Mutating a minibinder against a Dabb family protein

The target is a Dabb family protein from Verrucomicrobiota.

Target sequence: MPRVKHIAFFKFKADRTPEQIAGVWRVIEDLPKRIPGILDLTWGVNNSTEGLSQGFTHSFVMLFESVAARDAYLPHPIHQEAVGLVVPHLESVVVCDHEV

Starting binder: GHHSGLSPRDAARLFGILFYLRFRFANGMASRKEVIKQLEKAAEKYGDDVYELVEEVKANDSKEAILEALRELQDKYEDAAEEYYRLLQAQ

A model of the two together, with the target as the first chain:
Amino acid sequence: MPRVKHIAFFKFKADRTPEQIAGVWRVIEDLPKRIPGILDLTWGVNNSTEGLSQGFTHSFVMLFESVAARDAYLPHPIHQEAVGLVVPHLESVVVCDHEV
Amino acid sequence: GHHSGLSPRDAARLFGILFYLRFRFANGMASRKEVIKQLEKAAEKYGDDVYELVEEVKANDSKEAILEALRELQDKYEDAAEEYYRLLQAQ
Repeated sequence: MPRVKHIAFFKFKADRTPEQIAGVWRVIEDLPKRIPGILDLTWGVNNSTEGLSQGFTHSFVMLFESVAARDAYLPHPIHQEAVGLVVPHLESVVVCDHEV
Repeated sequence: GHHSGLSPRDAARLFGILFYLRFRFANGMASRKEVIKQLEKAAEKYGDDVYELVEEVKANDSKEAILEALRELQDKYEDAAEEYYRLLQAQ
């Protein structure tokens, strides 16, 4: 069964402090522990020098064991809760999902 | 009333539900009928404010009006969701 990478790029609201941003990542880091089917999560601060970042400062890559696991994640109550905790801090988000 | 009556945790969950419904409906990924179904499910868990939204959506055929109603309820719960965020950061 193909695995799925769920990739998100975050642009935070301009007035968010480093402490507020760190809190967002604590919420996201906790998701693999609470939601089944997440095999791995990595995230980081964008250090690209190419000038193609469009103001996006952070990204994560979440690896799901299957398409079905990714589909179950979206309506999961813990994910819905995380969206409510994270999205108010974002100016914008771009998402790309693909099979691997 | 003038405040949600939901716990901060439930407000965060409801905020997340409304965020996705807004974007899926706006982008043609969900129909008005699907929005109503999802809101009815949420109303059974989260109560009267969501039931009021269900009735408003049922009474309205305008995409723009439906999106505004979803946004207004989402905004109502933003402060409570932020309260839950702050409580988690204090741990």

All structures and outcomes here are computed rather than measured, with each effect judged by comparing predicted interfaces.

Problem: Does mutating the binder's A to Y at position 12, R to E at position 13 and Y to S at position 20 leave predicted binding unchanged?

Solution: No, it drops sharply, and the starting design remains the baseline. In the binder's first helix, A12 sits against target G84, R13 forms a salt bridge with target E81, and Y20 touches target H79 and V83. The mutant cannot be placed reliably. Crowding at 12 or charge repulsion at 13 could be responsible.

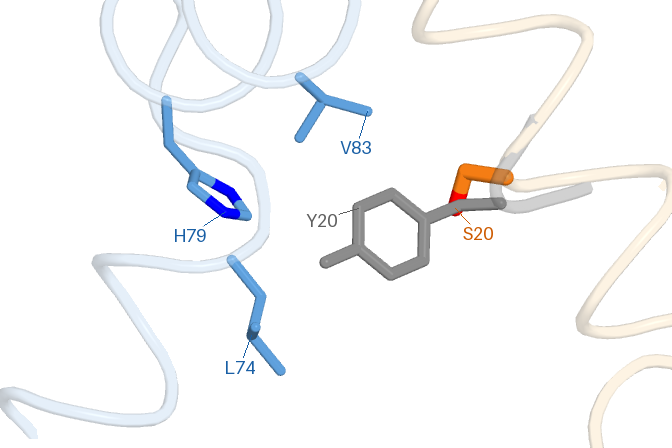
Y to S at position 20, overlaid on the earlier pose near target L74, H79 and V83, with old side chains gray, new ones orange and target residues blue. Only one of the repeated predictions is pictured each time, with dashes for its possible hydrogen bonds; a bond that most other predictions lack is treated as absent in the text.

Problem: Are E to A at position 68 and Y to F at position 85 a predicted upgrade?

Solution: Yes, a large one, and this mutant becomes the baseline. Both sit in the binder's fourth helix, where position 68 has no lasting target contact. Y85 hydrogen bonds to the target backbone, whereas F85 nestles among target Q20, G23, V24, L85 and H89. This largely nonpolar patch may prefer a ring without a hydroxyl, though the mutations are not tested separately.

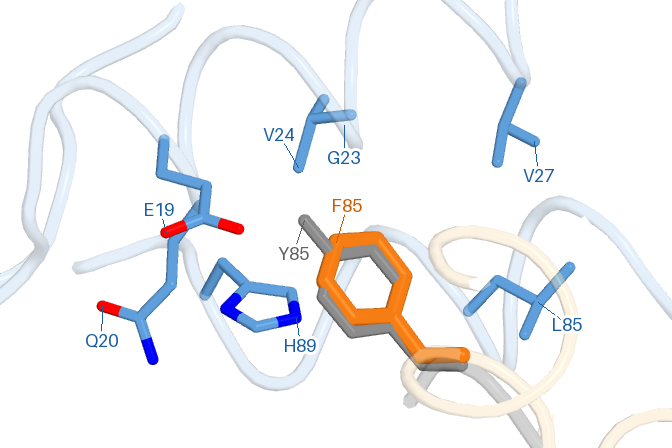
Y to F at position 85, among target Q20, G23, V24, L85 and H89.

Problem: What would you expect from Q to K at position 89?

Solution: Expect much weaker binding, so the baseline stays. Near the end of the fourth helix, binder Q89 touches target G23 and hydrogen bonds to R26. Lysine leaves the binding mode uncertain, plausibly because its positive charge repels that arginine.

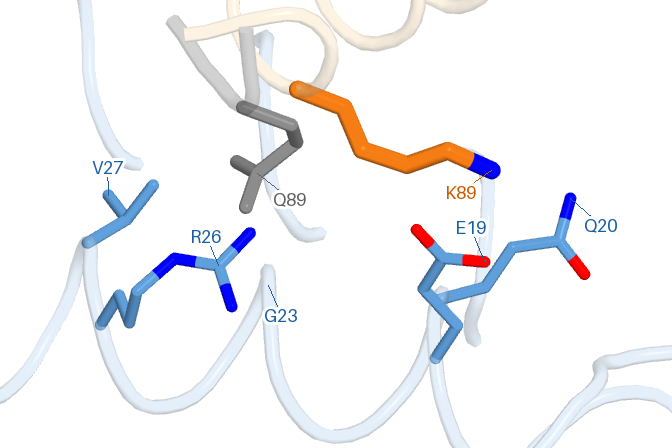
Q to K at position 89, near target G23 and R26.

Problem: Does Y to I at position 20 leave predicted binding unchanged?

Solution: No, it goes up, giving a new baseline. Binder Y20 no longer holds a consistent contact by this stage, while I20 reaches target L74. A compact, branched hydrocarbon seems to suit that leucine, even though binder E82 loses its hydrogen bond to target H89 and binder Q89 slips off G23.

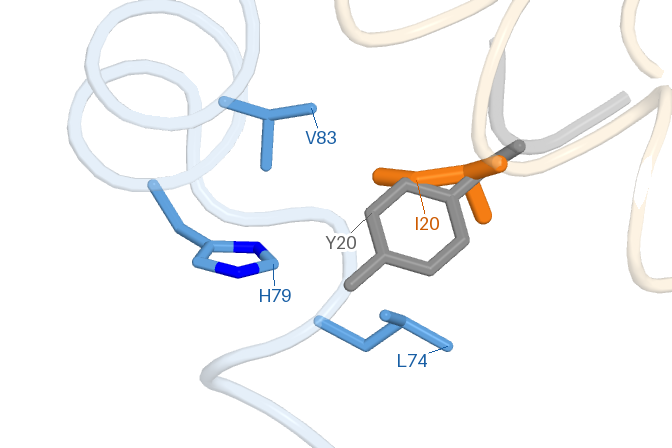
Y to I at position 20, near target L74, H79 and V83.

Problem: Are R to K at position 9, Y to R at position 84 and F to K at position 85 a predicted upgrade?

Solution: No, they are a severe downgrade and are discarded. Binder R9, in the first helix, pairs with target E81, while Y84, in the fourth, hydrogen bonds to E81 and leans on L85. No dependable pose emerges for the mutant. Replacing neighboring aromatic rings with charges probably undermines the hydrophobic contact.

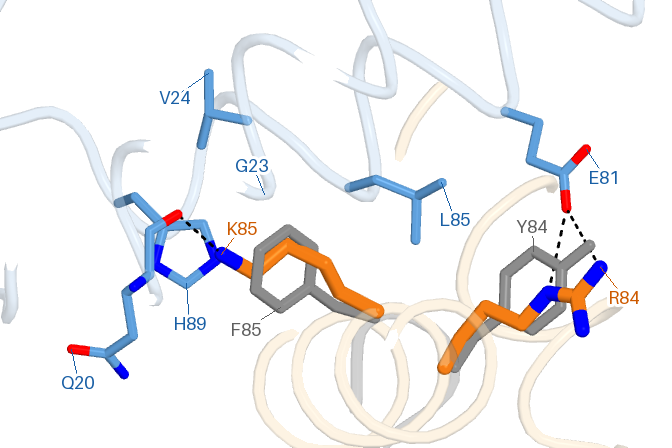
F to K at position 85 and Y to R at position 84, near target V24, E81, L85 and H89.

Problem: What would you expect from R to Q at position 9, F to M at position 19 and Q to M at position 89?

Solution: Expect weaker binding, so the baseline holds. Binder Q9 offers target E81 a hydrogen bond in place of a salt bridge. In the first helix, F19 covers target V83 and V87, but M19 reaches only V87. M89 touches target G23 and bonds to R26 through backbone. Binder E78 also loses its salt bridge to target K13, so several losses may add up.

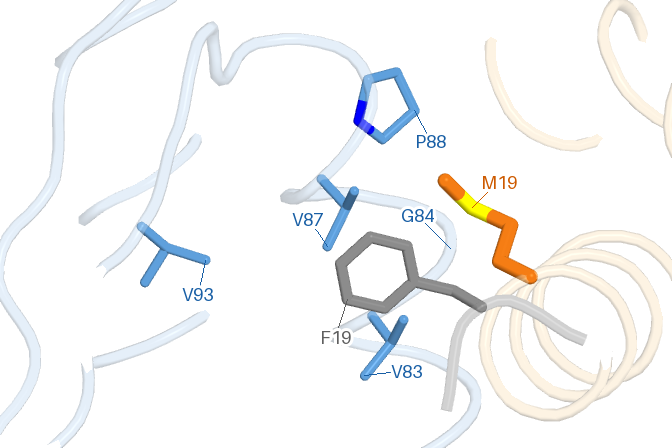
F to M at position 19, near target V83 and V87.

Problem: Does I to L at position 17 leave predicted binding unchanged?

Solution: Yes, essentially, and the baseline keeps I17. Either side chain rests against target Q80 from the first helix, suggesting that this spot is indifferent to where the hydrocarbon branches.

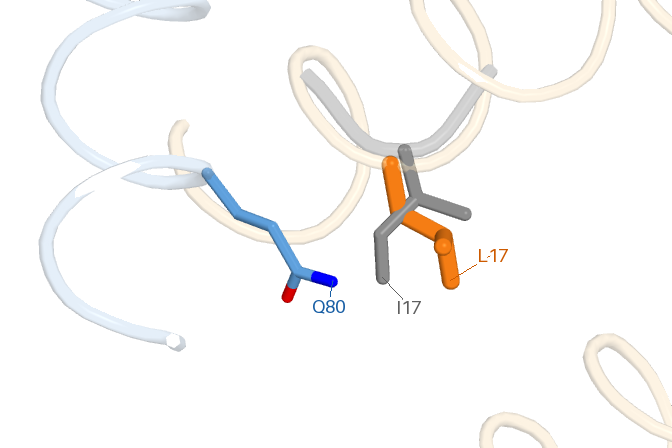
I to L at position 17, beside target Q80.

Problem: Are F to R at position 19, I to T at position 20 and A to R at position 81 a predicted upgrade?

Solution: No, they are a steep downgrade and are dropped. Binder F19 and I20 cover target V83, V87 and L74, while A81, in the fourth helix, just grazes G84 and L85. The mutant finds no convincing placement, perhaps because all the replacements bring polar groups to nonpolar surfaces.

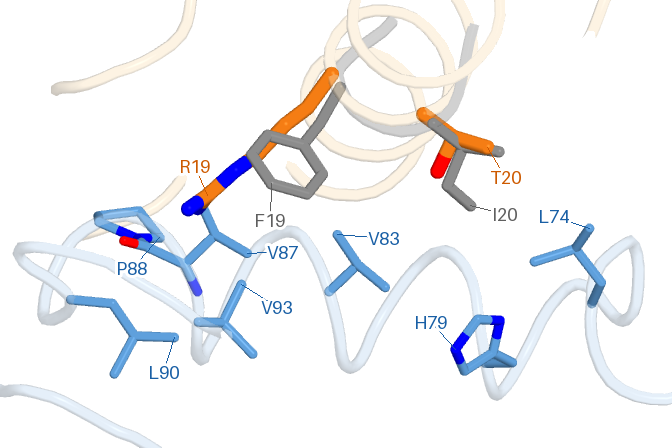
F to R at position 19 and I to T at position 20, overlaid on the earlier pose near target L74, V83 and V87.

Problem: What would you expect from R to M at position 9, R to Y at position 13 and E to F at position 82?

Solution: Expect far weaker binding, and no change of baseline. Both binder arginines form salt bridges with target E81, and E82, in the fourth helix, lies against target P88. The mutant's pose is unresolved. Leaving E81 without a positive partner is one possible cause, but F82 could contribute.

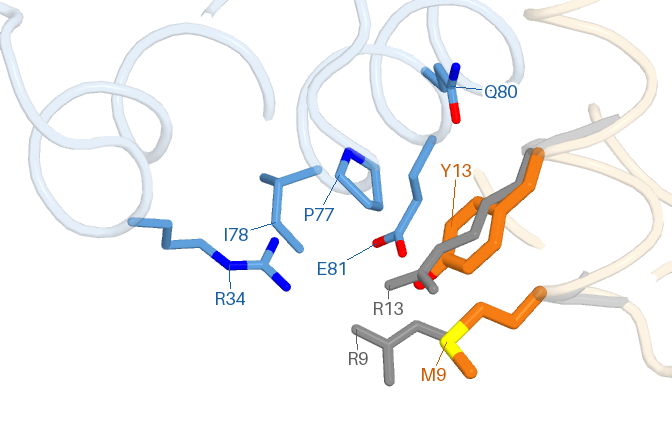
R to Y at position 13 and R to M at position 9, overlaid on the earlier pose near target R34, P77 and E81.

Problem: Do I to E at position 20, E to N at position 78 and E to I at position 82 leave predicted binding unchanged?

Solution: No, it falls a long way, and the baseline stands. Binder E20 only brushes target L74. In the fourth helix, N78 gives up the salt bridge E78 makes with target K13 and most of its contact with P88, while I82 still meets P88. The losses at 20 and 78 are the likelier causes.

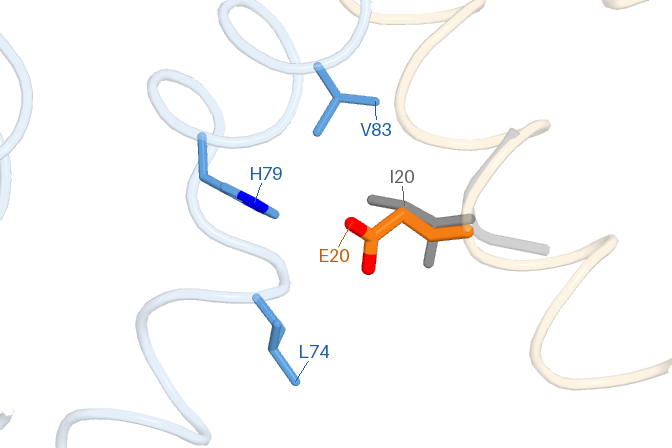
I to E at position 20, near target L74, H79 and V83.

Problem: Is R to Q at position 13 a predicted upgrade?

Solution: No, it is a sideways move, and R13 stays. Binder Q13 trades the salt bridge with target E81 for contact with P77 and a hydrogen bond to Q80. That bridge appears replaceable, at least with R9 present.

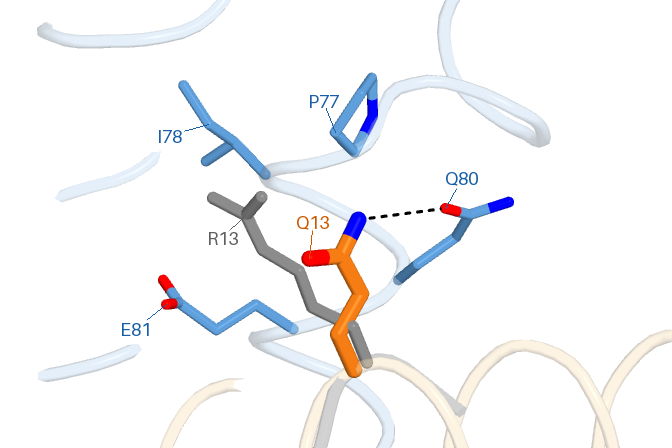
R to Q at position 13, near target P77, Q80 and E81.

Problem: What would you expect from E to D at position 78?

Solution: Expect weaker binding, so E78 is retained. Binder D78 keeps the charge but loses the contacts with target K13 and P88, and binder E82 also leaves P88. Aspartate is one carbon shorter, which suggests that reach matters here.

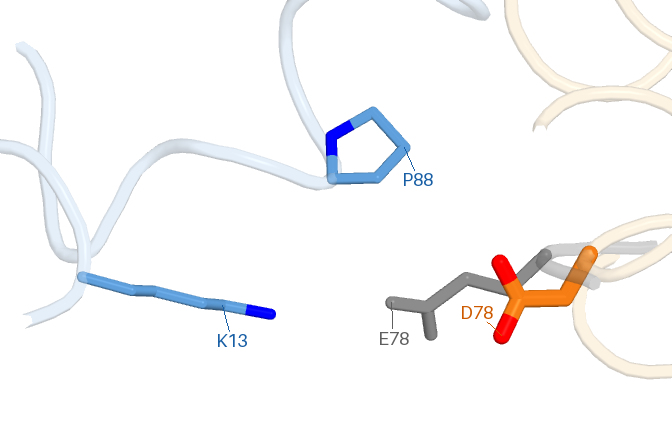
E to D at position 78, near target K13 and P88.

Problem: Do E to W at position 78, Y to V at position 84 and F to L at position 85 leave predicted binding unchanged?

Solution: No, it drops heavily, and the baseline remains. Binder W78 touches target P88 but cannot form a salt bridge with K13. V84 keeps target L85 but loses E81, and binder L85 retains only target G23 and H89. The smaller side chains at 84 and 85 probably cover too little surface.

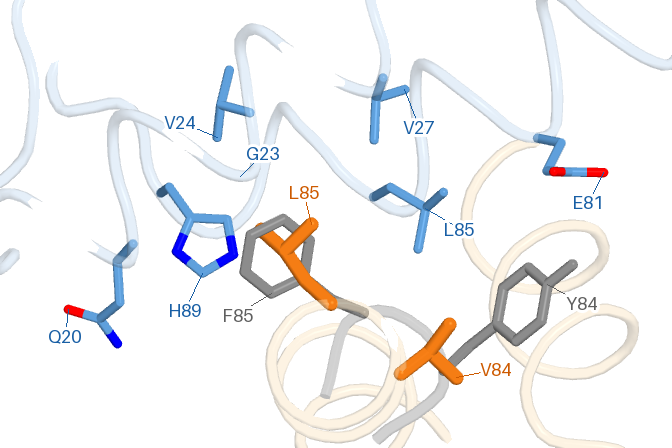
F to L at position 85 and Y to V at position 84, near target G23, E81, L85 and H89.

Problem: Is F to Q at position 85 a predicted upgrade?

Solution: No, it is a major downgrade, so F85 stays. Binder Q85 still touches target L85 and gains a hydrogen bond to H89, but loses Q20, G23 and V24. A polar bond apparently cannot replace the ring's broad contact.

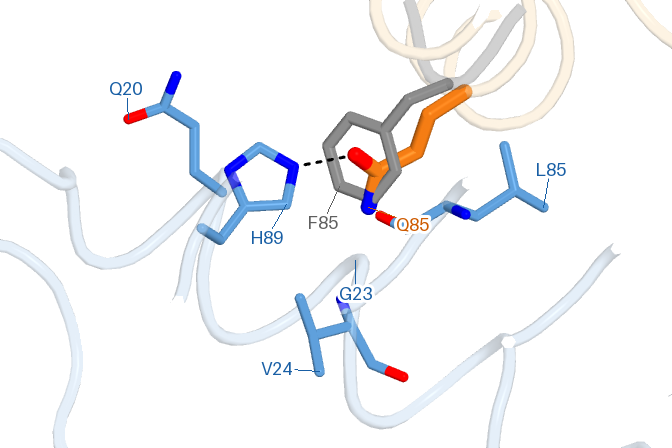
F to Q at position 85, among target Q20, G23, V24, L85 and H89.

Problem: What would you expect from F to Y at position 15, F to Y at position 19 and Y to F at position 46?

Solution: Expect stronger binding, making this the baseline. In the first helix, Y15 keeps the old ring's contacts with target G84, V87 and P88, and Y19 keeps V83 and V87. Position 46, in the second helix, has no regular target contact. Binder R13 gains target P77 and Q80 but loses its E81 salt bridge, and Y84 loses its hydrogen bond to E81. These contacts do not clearly explain the gain.

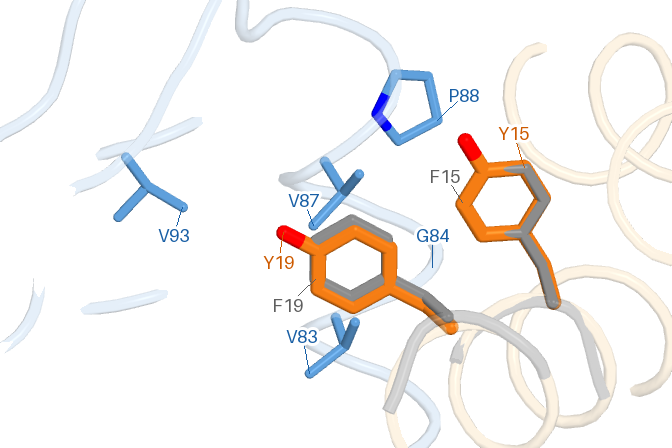
F to Y at positions 15 and 19, near target V83, G84, V87 and P88.

Problem: Do R to A at position 13, Y to H at position 15 and I to V at position 20 leave predicted binding unchanged?

Solution: No, it goes down, and the baseline is kept. Binder A13 scarcely reaches target Q80 and E81, H15 loses V87, and V20 loses L74. Each replacement is smaller, so the interface probably fits less closely.

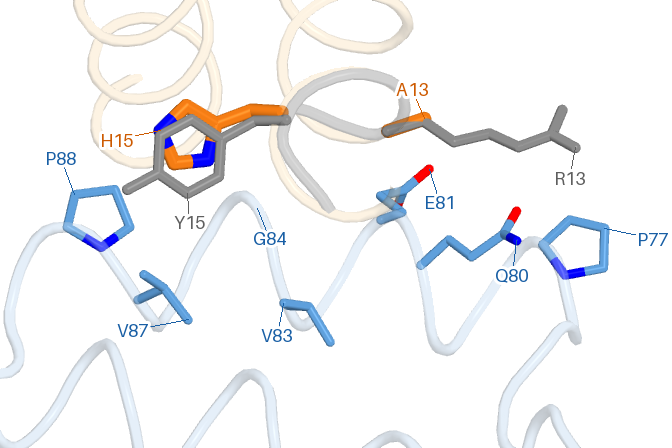
Y to H at position 15 and R to A at position 13, near target Q80, E81, V87 and P88.

Problem: Are R to L at position 13, I to V at position 17 and I to E at position 20 a predicted upgrade?

Solution: No, they are a downgrade and are set aside. Binder L13 keeps the same neighbors but cannot hydrogen bond to target Q80, which V17 still touches. E20 exchanges contact with target L74 for a hydrogen bond to H79. The changes at 13 and 20 could both be costly.

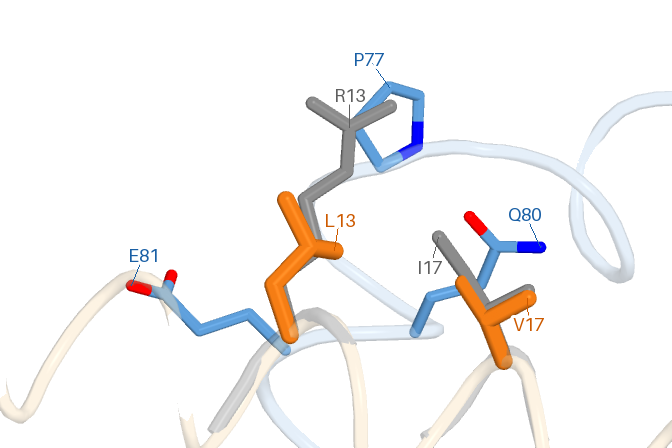
R to L at position 13 and I to V at position 17, near target P77, Q80 and E81.

The best design carries Y15, Y19, I20, F46, A68 and F85. It has a confidently modelled interface and is predicted to bind far better than the start.

Final binder: GHHSGLSPRDAARLYGILYILRFRFANGMASRKEVIKQLEKAAEKFGDDVYELVEEVKANDSKEAILAALRELQDKYEDAAEEYFRLLQAQ

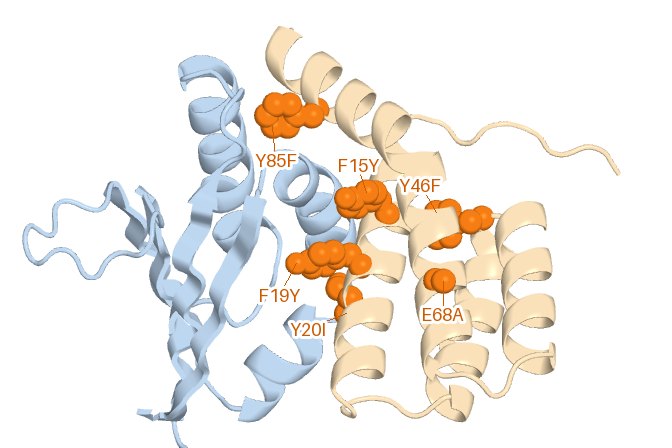
The final complex, with the target pale blue, the binder pale orange and side chains that differ from the start as orange spheres.

The predictions favor a hydrophobic center built from the binder's first and fourth helices. That means phenylalanine at 85 against target G23, V24 and L85, an aromatic ring at 84 beside it, tyrosines at 15 and 19 over the stretch from V83 to P88, and isoleucine at 20 against L74. Around this, they favor R9 paired with target E81, E78 reaching K13, and Q89 bonded to R26. Position 13 accepts arginine or glutamine, and 17 accepts isoleucine or leucine.

The clearest things to avoid are glutamine at 85, lysine at 89 and a shortened acid at 78. Mutants that shrink the central side chains or give them a charge also fare poorly in the predictions, although that evidence comes from combined mutations.